The target was the mannose-specific EIIBCA component of a PTS system from the Terrabacteria group, or possibly one domain of it: MEIDKILDDNLILNDLKAESKIQVLEKLSEVLKENEYISEVDGFVKDVLEREKLGVTGIGNFVAIPHGQSDYVNETTIAIGKLNKEIEWESLDNNGVRIVILFVVKNDKNFADEHLKLLSKVASNLANEDILKKLLSADSKEEIKNCFRS

The starting binder was a nanobody of 123 residues: EVQLVESGGGLVKPGGSLRLSCAASGFTFSYVSMAWFRQAPGKEREFVSAINTGGSTNYADSVKGRFTISRDNAKNSLYLQMNSLRAEDTAVYYCARYRGNPGYVTVSQVLYWGQGTLVTVSS

Predicted complex (target, then binder):
Amino acid sequence: MEIDKILDDNLILNDLKAESKIQVLEKLSEVLKENEYISEVDGFVKDVLEREKLGVTGIGNFVAIPHGQSDYVNETTIAIGKLNKEIEWESLDNNGVRIVILFVVKNDKNFADEHLKLLSKVASNLANEDILKKLLSADSKEEIKNCFRS
Amino acid sequence: EVQLVESGGGLVKPGGSLRLSCAASGFTFSYVSMAWFRQAPGKEREFVSAINTGGSTNYADSVKGRFTISRDNAKNSLYLQMNSLRAEDTAVYYCARYRGNPGYVTVSQVLYWGQGTLVTVSS
Repeated sequence: MEIDKILDDNLILNDLKAESKIQVLEKLSEVLKENEYISEVDGFVKDVLEREKLGVTGIGNFVAIPHGQSDYVNETTIAIGKLNKEIEWESLDNNGVRIVILFVVKNDKNFADEHLKLLSKVASNLANEDILKKLLSADSKEEIKNCFRS
Repeated sequence: EVQLVESGGGLVKPGGSLRLSCAASGFTFSYVSMAWFRQAPGKEREFVSAINTGGSTNYADSVKGRFTISRDNAKNSLYLQMNSLRAEDTAVYYCARYRGNPGYVTVSQVLYWGQGTLVTVSS
């Protein structure tokens, strides 16, 4: 229930066709743009890629959690791509990824956003290896959302 | 520029059927969720039905079993098949593009509205 406030059904792509990290980020960003969560695709993708230089975002079990904190973000949210095939992504376990959970964060120095609290709950759930394995086996938008429900 | 243009409204007798269409342009139709709302004279705009990008549908209780929402992404079109029409279905019907979770879509989730098409159900 609470996750439903941060996780827009439109932002869950459960059969994403992409060959590279950049293609994944571009496709997720296009859907974010069309739903007005971000104002610019290319600028937002550049901001995500700059953050990727700061550390490994593949957390194991074929899951990556890239972050886009950016002036191009209109509203804090999460976008999820489950890929139709494994792609290369810098990961703690040296495997590729099949699931990309993009954390979309508005730059707001003066505001403790309720969405940031929900985002932190999602991030803490991703420390649970059983949840990561459930994500890998989920085949629908609803199954993906259910992985984050209590 | 985003455009949503409804058509197919008209006068119909109780028990009859109509099919509404909404032609969408100016955006990538397959990336967004779509809905139908309606507004009867003197009433507030109310949710009728929604369909998400994956094809999952939801309906207001008052129309379940009588109305069917569908979309054709190749034609950038949204449809509402209305069967077993009743006098209380008389309203202006609006095509809507919304975001957020489908369920019971609220007016605050709507990003863009069409111009509306009038449906009159009368003897």

The site was largely acidic. It comprised target residues D4 to N10 and a helix and loop bearing E30, V31, E34, N35, E36 and Y37, together with E75, K141, E142 and nearby K145. The binder's CDR1 lay against target E34, CDR2 met target D9 and K141, and CDR3 reached both stretches. Numbering is sequential along each chain and follows no antibody scheme.

All structures and binding effects were computed, not measured, and may be mistaken. Each trial was compared with the parent sequence, the best design up to that point.

Trial 1 swapped Y to R at position 31 and Y to N at position 112. The predicted effect on affinity was severely detrimental. Binder Y31 had rested against target E30, V31 and E34, while binder Y112 had hydrogen-bonded to target E36. The variant could not be placed reliably, and the damage could not be divided between the swaps.

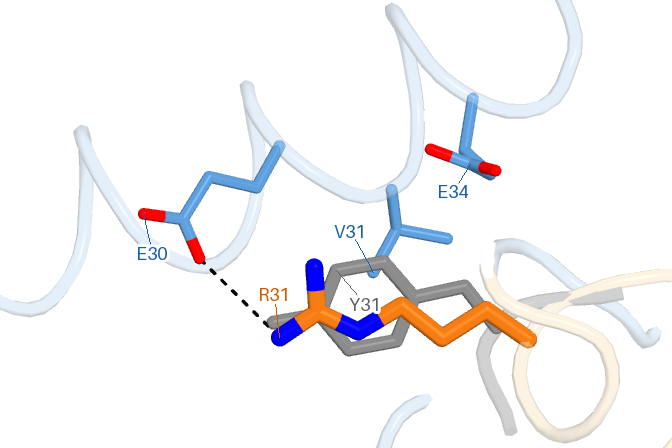
Y to R at position 31 near target E30, V31 and E34, with the old side chain gray, the new one orange and target residues blue. Dashes in these pictures mark polar contacts in a single prediction; some don't hold up in repeat predictions, and the text doesn't count them.

Trial 2 swapped G to E at position 100, and estimated affinity fell far below the parent's. The glycine backbone had hydrogen-bonded to target D8. No dependable complex emerged, but a larger, acidic residue probably fitted poorly beside target D8 and D9.

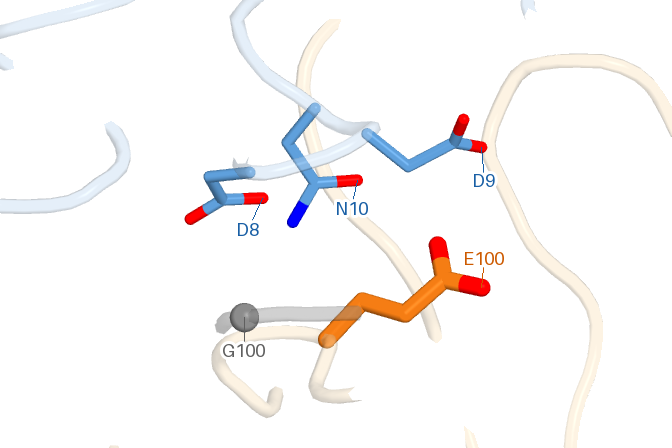
G to E at position 100, with target D8, D9 and N10.

Trial 3 swapped P to A at position 102 and Y to R at position 112, which reinforced the modelled interaction. Arginine replaced a hydrogen bond to target E36 with a salt bridge. Alanine kept little of proline's contact with target D9, and binder N52 lost its bond there. Charge pairing seemed the likelier benefit, though it was not isolated. Both swaps were carried forward.

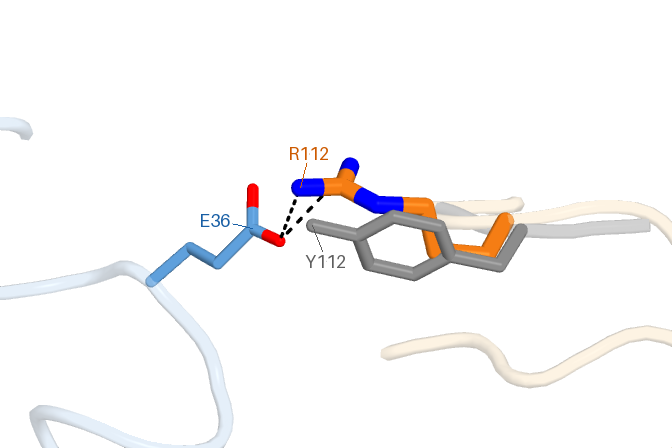
Y to R at position 112, with target E36.

Trial 4 swapped A to V at position 102 and was predicted to be favorable. Where alanine had only grazed target D9, valine formed a backbone hydrogen bond, and binder N52 recovered its own bond to that residue. The branched side chain may have steadied the loop. Valine joined the parent sequence.

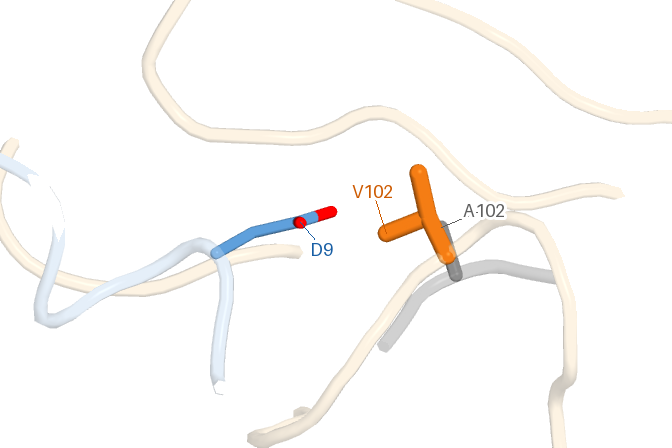
A to V at position 102, with target D9.

Trial 5 swapped N to S at position 52 and N to D at position 101. Computed affinity went sharply down. Serine lost the hydrogen bond to target D9. Binder N101 had bonded to the backbone of target D4 and K5; aspartate instead formed a salt bridge with target K145 but sat close to target D4 and D9, where repulsion plausibly outweighed that gain.

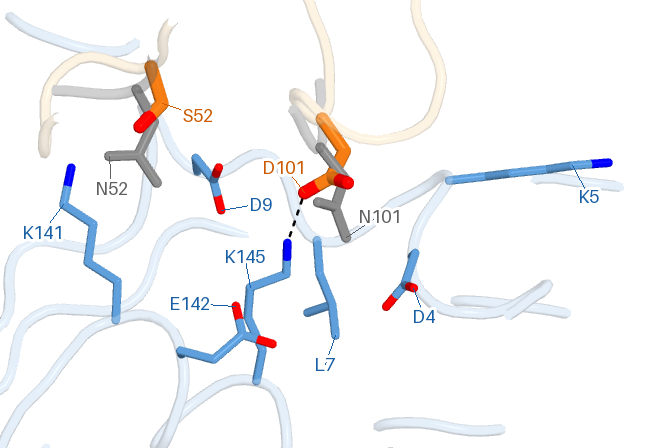
N to S at position 52 and N to D at position 101, with target D4, D9 and K145.

Trial 6 swapped S to G at position 33, with no appreciable effect on affinity expected. Serine's hydrogen bonds to target N10 disappeared, but binder T53 formed new ones there, perhaps compensating. The parent sequence was retained.

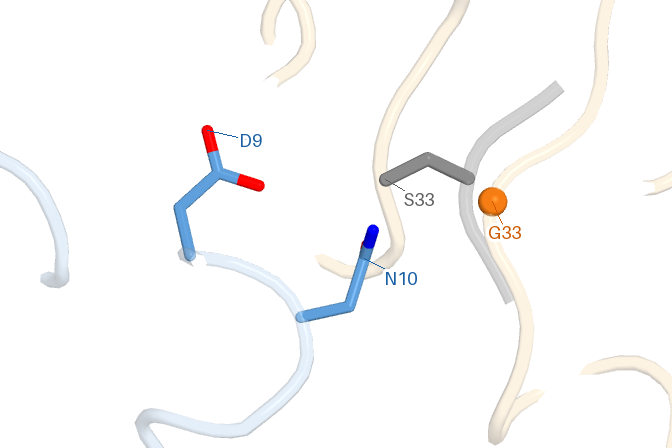
S to G at position 33, with target D9 and N10.

Trial 7 swapped T to R at position 28 and Y to R at position 31. Affinity was estimated to be much lower than the parent's. Binder R31 made a salt bridge with target E34 but lacked tyrosine's contacts with target E30 and V31, and position 28 lost its hydrogen bonds to target E34. Complementary charge apparently could not replace close fit.

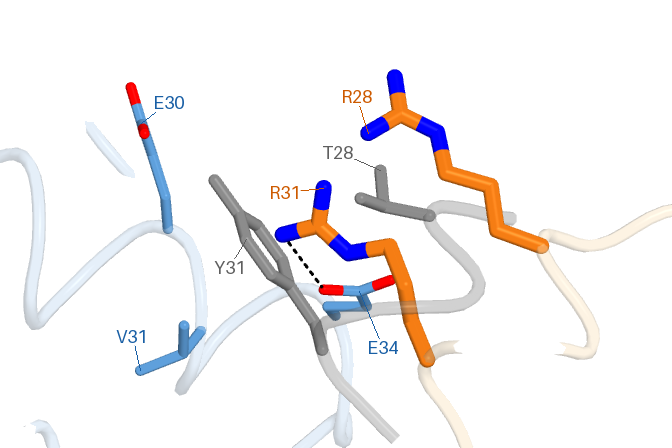
T to R at position 28 and Y to R at position 31, with target E30, V31 and E34.

Trial 8 swapped T to S at position 53, greatly undermining the predicted interaction. Threonine had hydrogen-bonded to target K141, whereas serine bonded to target N10, and several backbone bonds to target D9 and N10 vanished elsewhere. The methyl group may have oriented the hydroxyl, although the contacts hardly explained so large a loss.

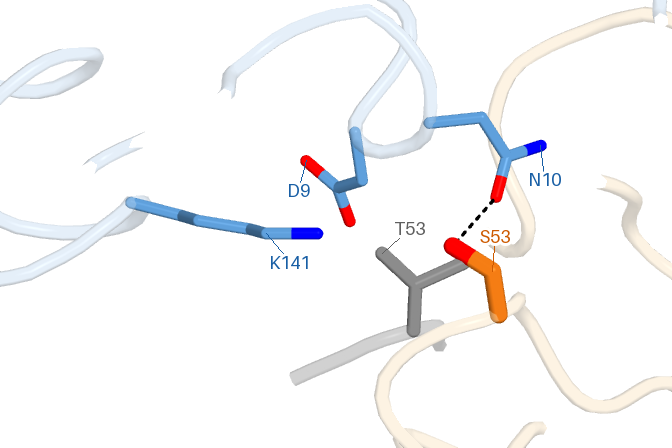
T to S at position 53, with target D9, N10 and K141.

Trial 9 swapped R to N at position 97 and R to V at position 99, a pair computed to be highly unfavorable. Both arginines had bonded to the target backbone, at E34 and N35 respectively, and binder R99 had also lain against target Y37 and paired with target E75. The shorter, neutral replacements gave no trustworthy binding geometry.

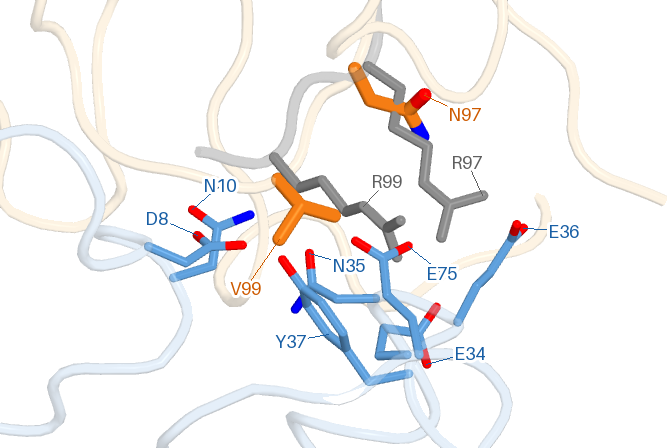
R to N at position 97 and R to V at position 99, overlaid on the parent's pose, with target E34, N35, Y37 and E75.

Trial 10 swapped V to R at position 102 and Y to S at position 104, and predicted affinity went down. Valine's backbone bond to target D9 and tyrosine's packing against target K5 were lost. Neither replacement found a lasting partner, despite the acidic residues near the arginine.

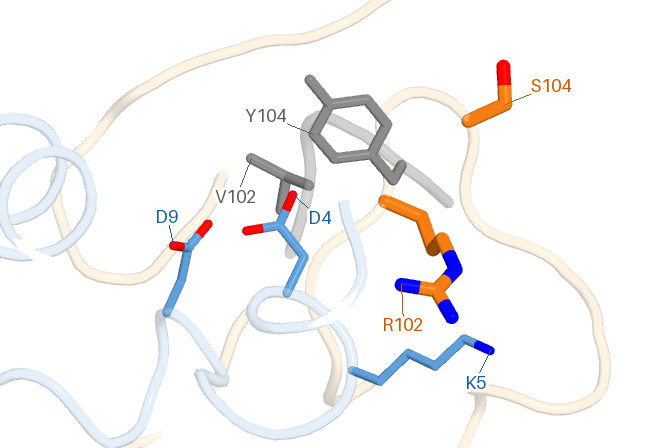
V to R at position 102 and Y to S at position 104, with target D4, K5 and D9.

Trial 11 swapped Y to W at position 104, with a detrimental effect on modelled affinity. Both rings leaned on target K5, but binder N101 lost its packing there. The larger ring may have disturbed the loop, though the contacts offered no clear explanation.

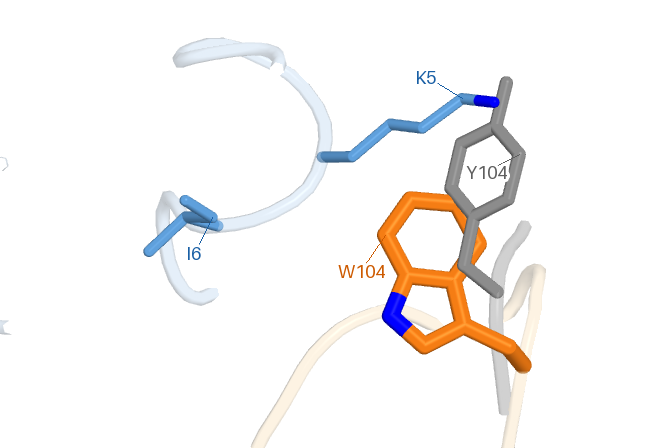
Y to W at position 104, with target K5 and I6.

Trial 12 swapped Y to K at position 31, leaving estimated affinity far below the parent's. Lysine abandoned target E30, V31 and E34 and merely brushed target N10, while binder T28 also lost contacts with target E34. This single swap suggested that the helix needed a broad ring more than a positive charge.

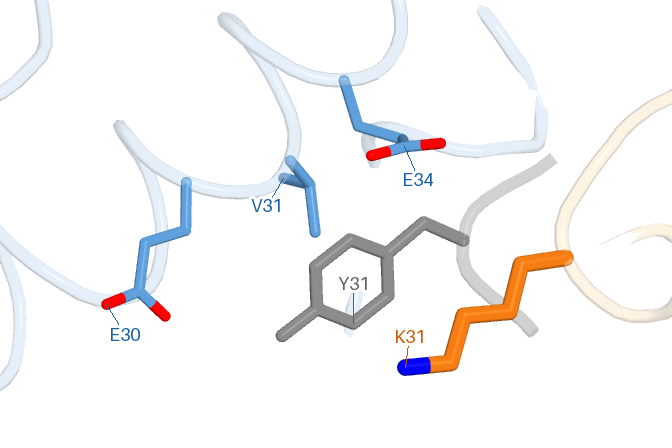
Y to K at position 31, with target E30, V31 and E34.

Trial 13 swapped S to G at position 33 and N to P at position 101, strengthening the predicted interaction. Proline exchanged asparagine's hydrogen bonds for packing along target D4, K5, I6 and L7. Glycine largely released target N10, which binder T53 again took up. Because glycine alone had been neutral in this parent, the gain probably came from proline's fit and rigidity, alone or aided by glycine. Both entered the parent sequence.

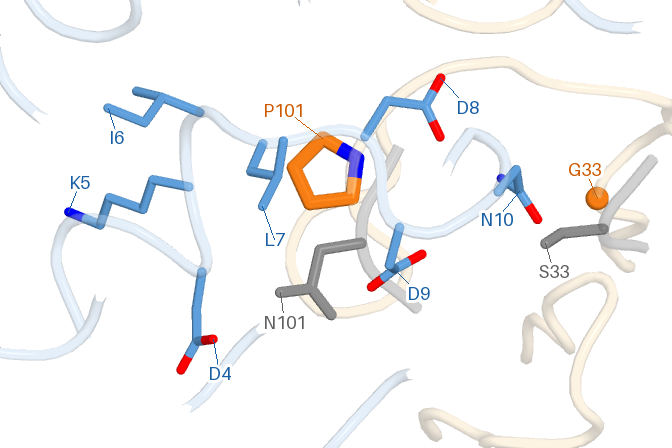
S to G at position 33 and N to P at position 101, with target D4 through N10.

Trial 14 swapped R to G at position 99 and was predicted to be strongly unfavorable. Glycine gave up the salt bridge to target E75, hydrogen bonds to the backbone of target N35 and E36, and most contact with target Y37. This marked the arginine as a likely anchor.

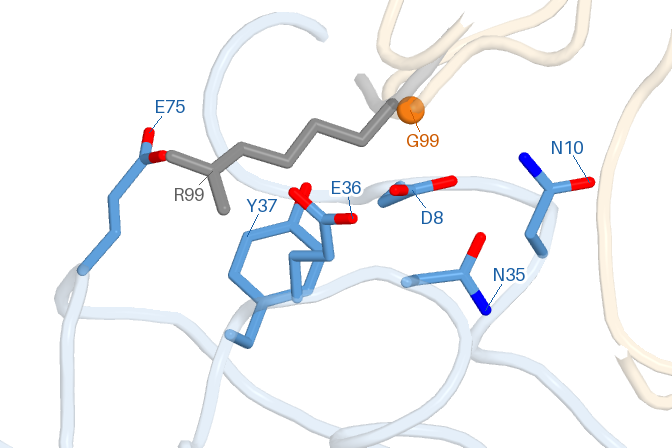
R to G at position 99, with target N35, E36, Y37 and E75.

Trial 15 swapped N to D at position 52 and R to K at position 99, and computed affinity declined. Lysine still met target Y37 and E75 but lacked arginine's bonds to the target backbone. Aspartate paired with target K141, yet faced target D9 with a like charge where asparagine had made a hydrogen bond. Either swap could have been responsible.

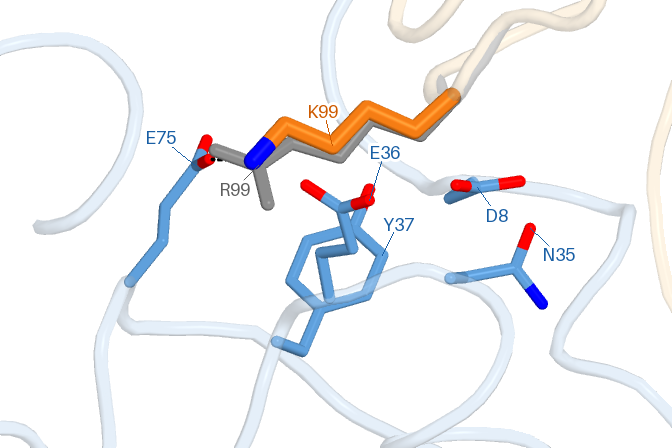
R to K at position 99, with target N35, E36, Y37 and E75.

Trial 16 swapped T to Y at position 28 and Y to P at position 31. The expected effect on affinity was very damaging. Both original residues had gripped target E34, and the variant had no reliable placement. Proline removed the aromatic surface and may also have distorted CDR1.

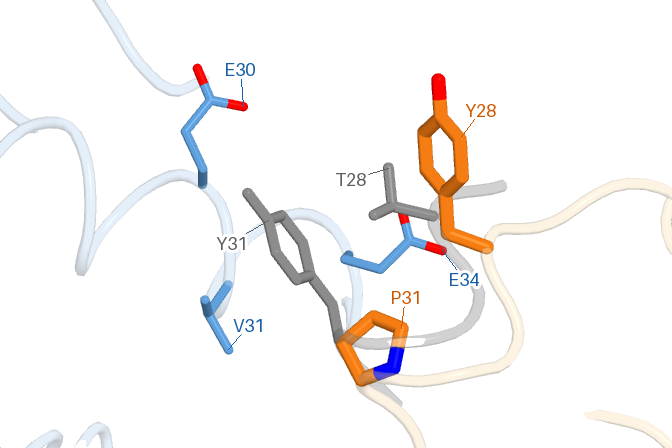
T to Y at position 28 and Y to P at position 31, with target E30, V31 and E34.

Trial 17 swapped R to S at position 97 and Y to V at position 98, and affinity was estimated to be far lower than the parent's. Valine gained a backbone bond to target N10, which tyrosine had scarcely reached. Serine, however, lost arginine's bond to the backbone of target E34, and binder R99 lost its bond to target E36, suggesting a loosened network.

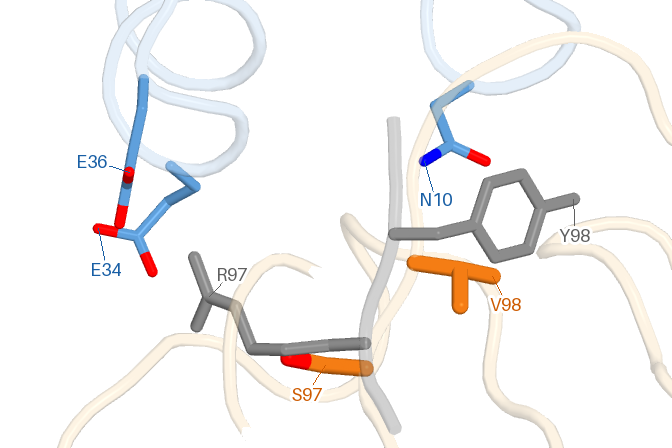
R to S at position 97 and Y to V at position 98, with target N10, E34 and E36.

The best design came from trial 13, carried G33, P101, V102 and R112, and was predicted to bind far better than the start: EVQLVESGGGLVKPGGSLRLSCAASGFTFSYVGMAWFRQAPGKEREFVSAINTGGSTNYADSVKGRFTISRDNAKNSLYLQMNSLRAEDTAVYYCARYRGPVGYVTVSQVLRWGQGTLVTVSS

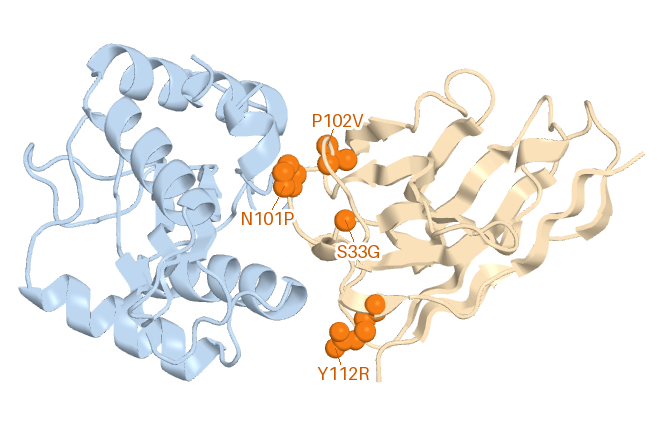
The final complex, with the target pale blue, the binder pale orange and side chains that differ from the start as orange spheres.

The predictions favored a binder anchored by an aromatic Y31 on the target helix and by R99, whose long side chain combined packing, charge pairing and hydrogen bonding. They also favored T53 facing target K141 and tyrosine over tryptophan at position 104. Binder T28, N52 and R97 appeared worth keeping as hydrogen-bonding partners, and R112 as a countercharge to target E36, although each was changed only alongside another swap. Along target D4 to N10, the preferred binder residues were the compact, uncharged G100, P101 and V102, while position 33 tolerated glycine.

The predictions disfavored acidic side chains near target D4, D8 and D9, shortening the arginines of CDR3, and trading a well-seated residue for a positive charge. Even on this acidic surface, an added charge accompanied improvement only where it built on an existing polar contact.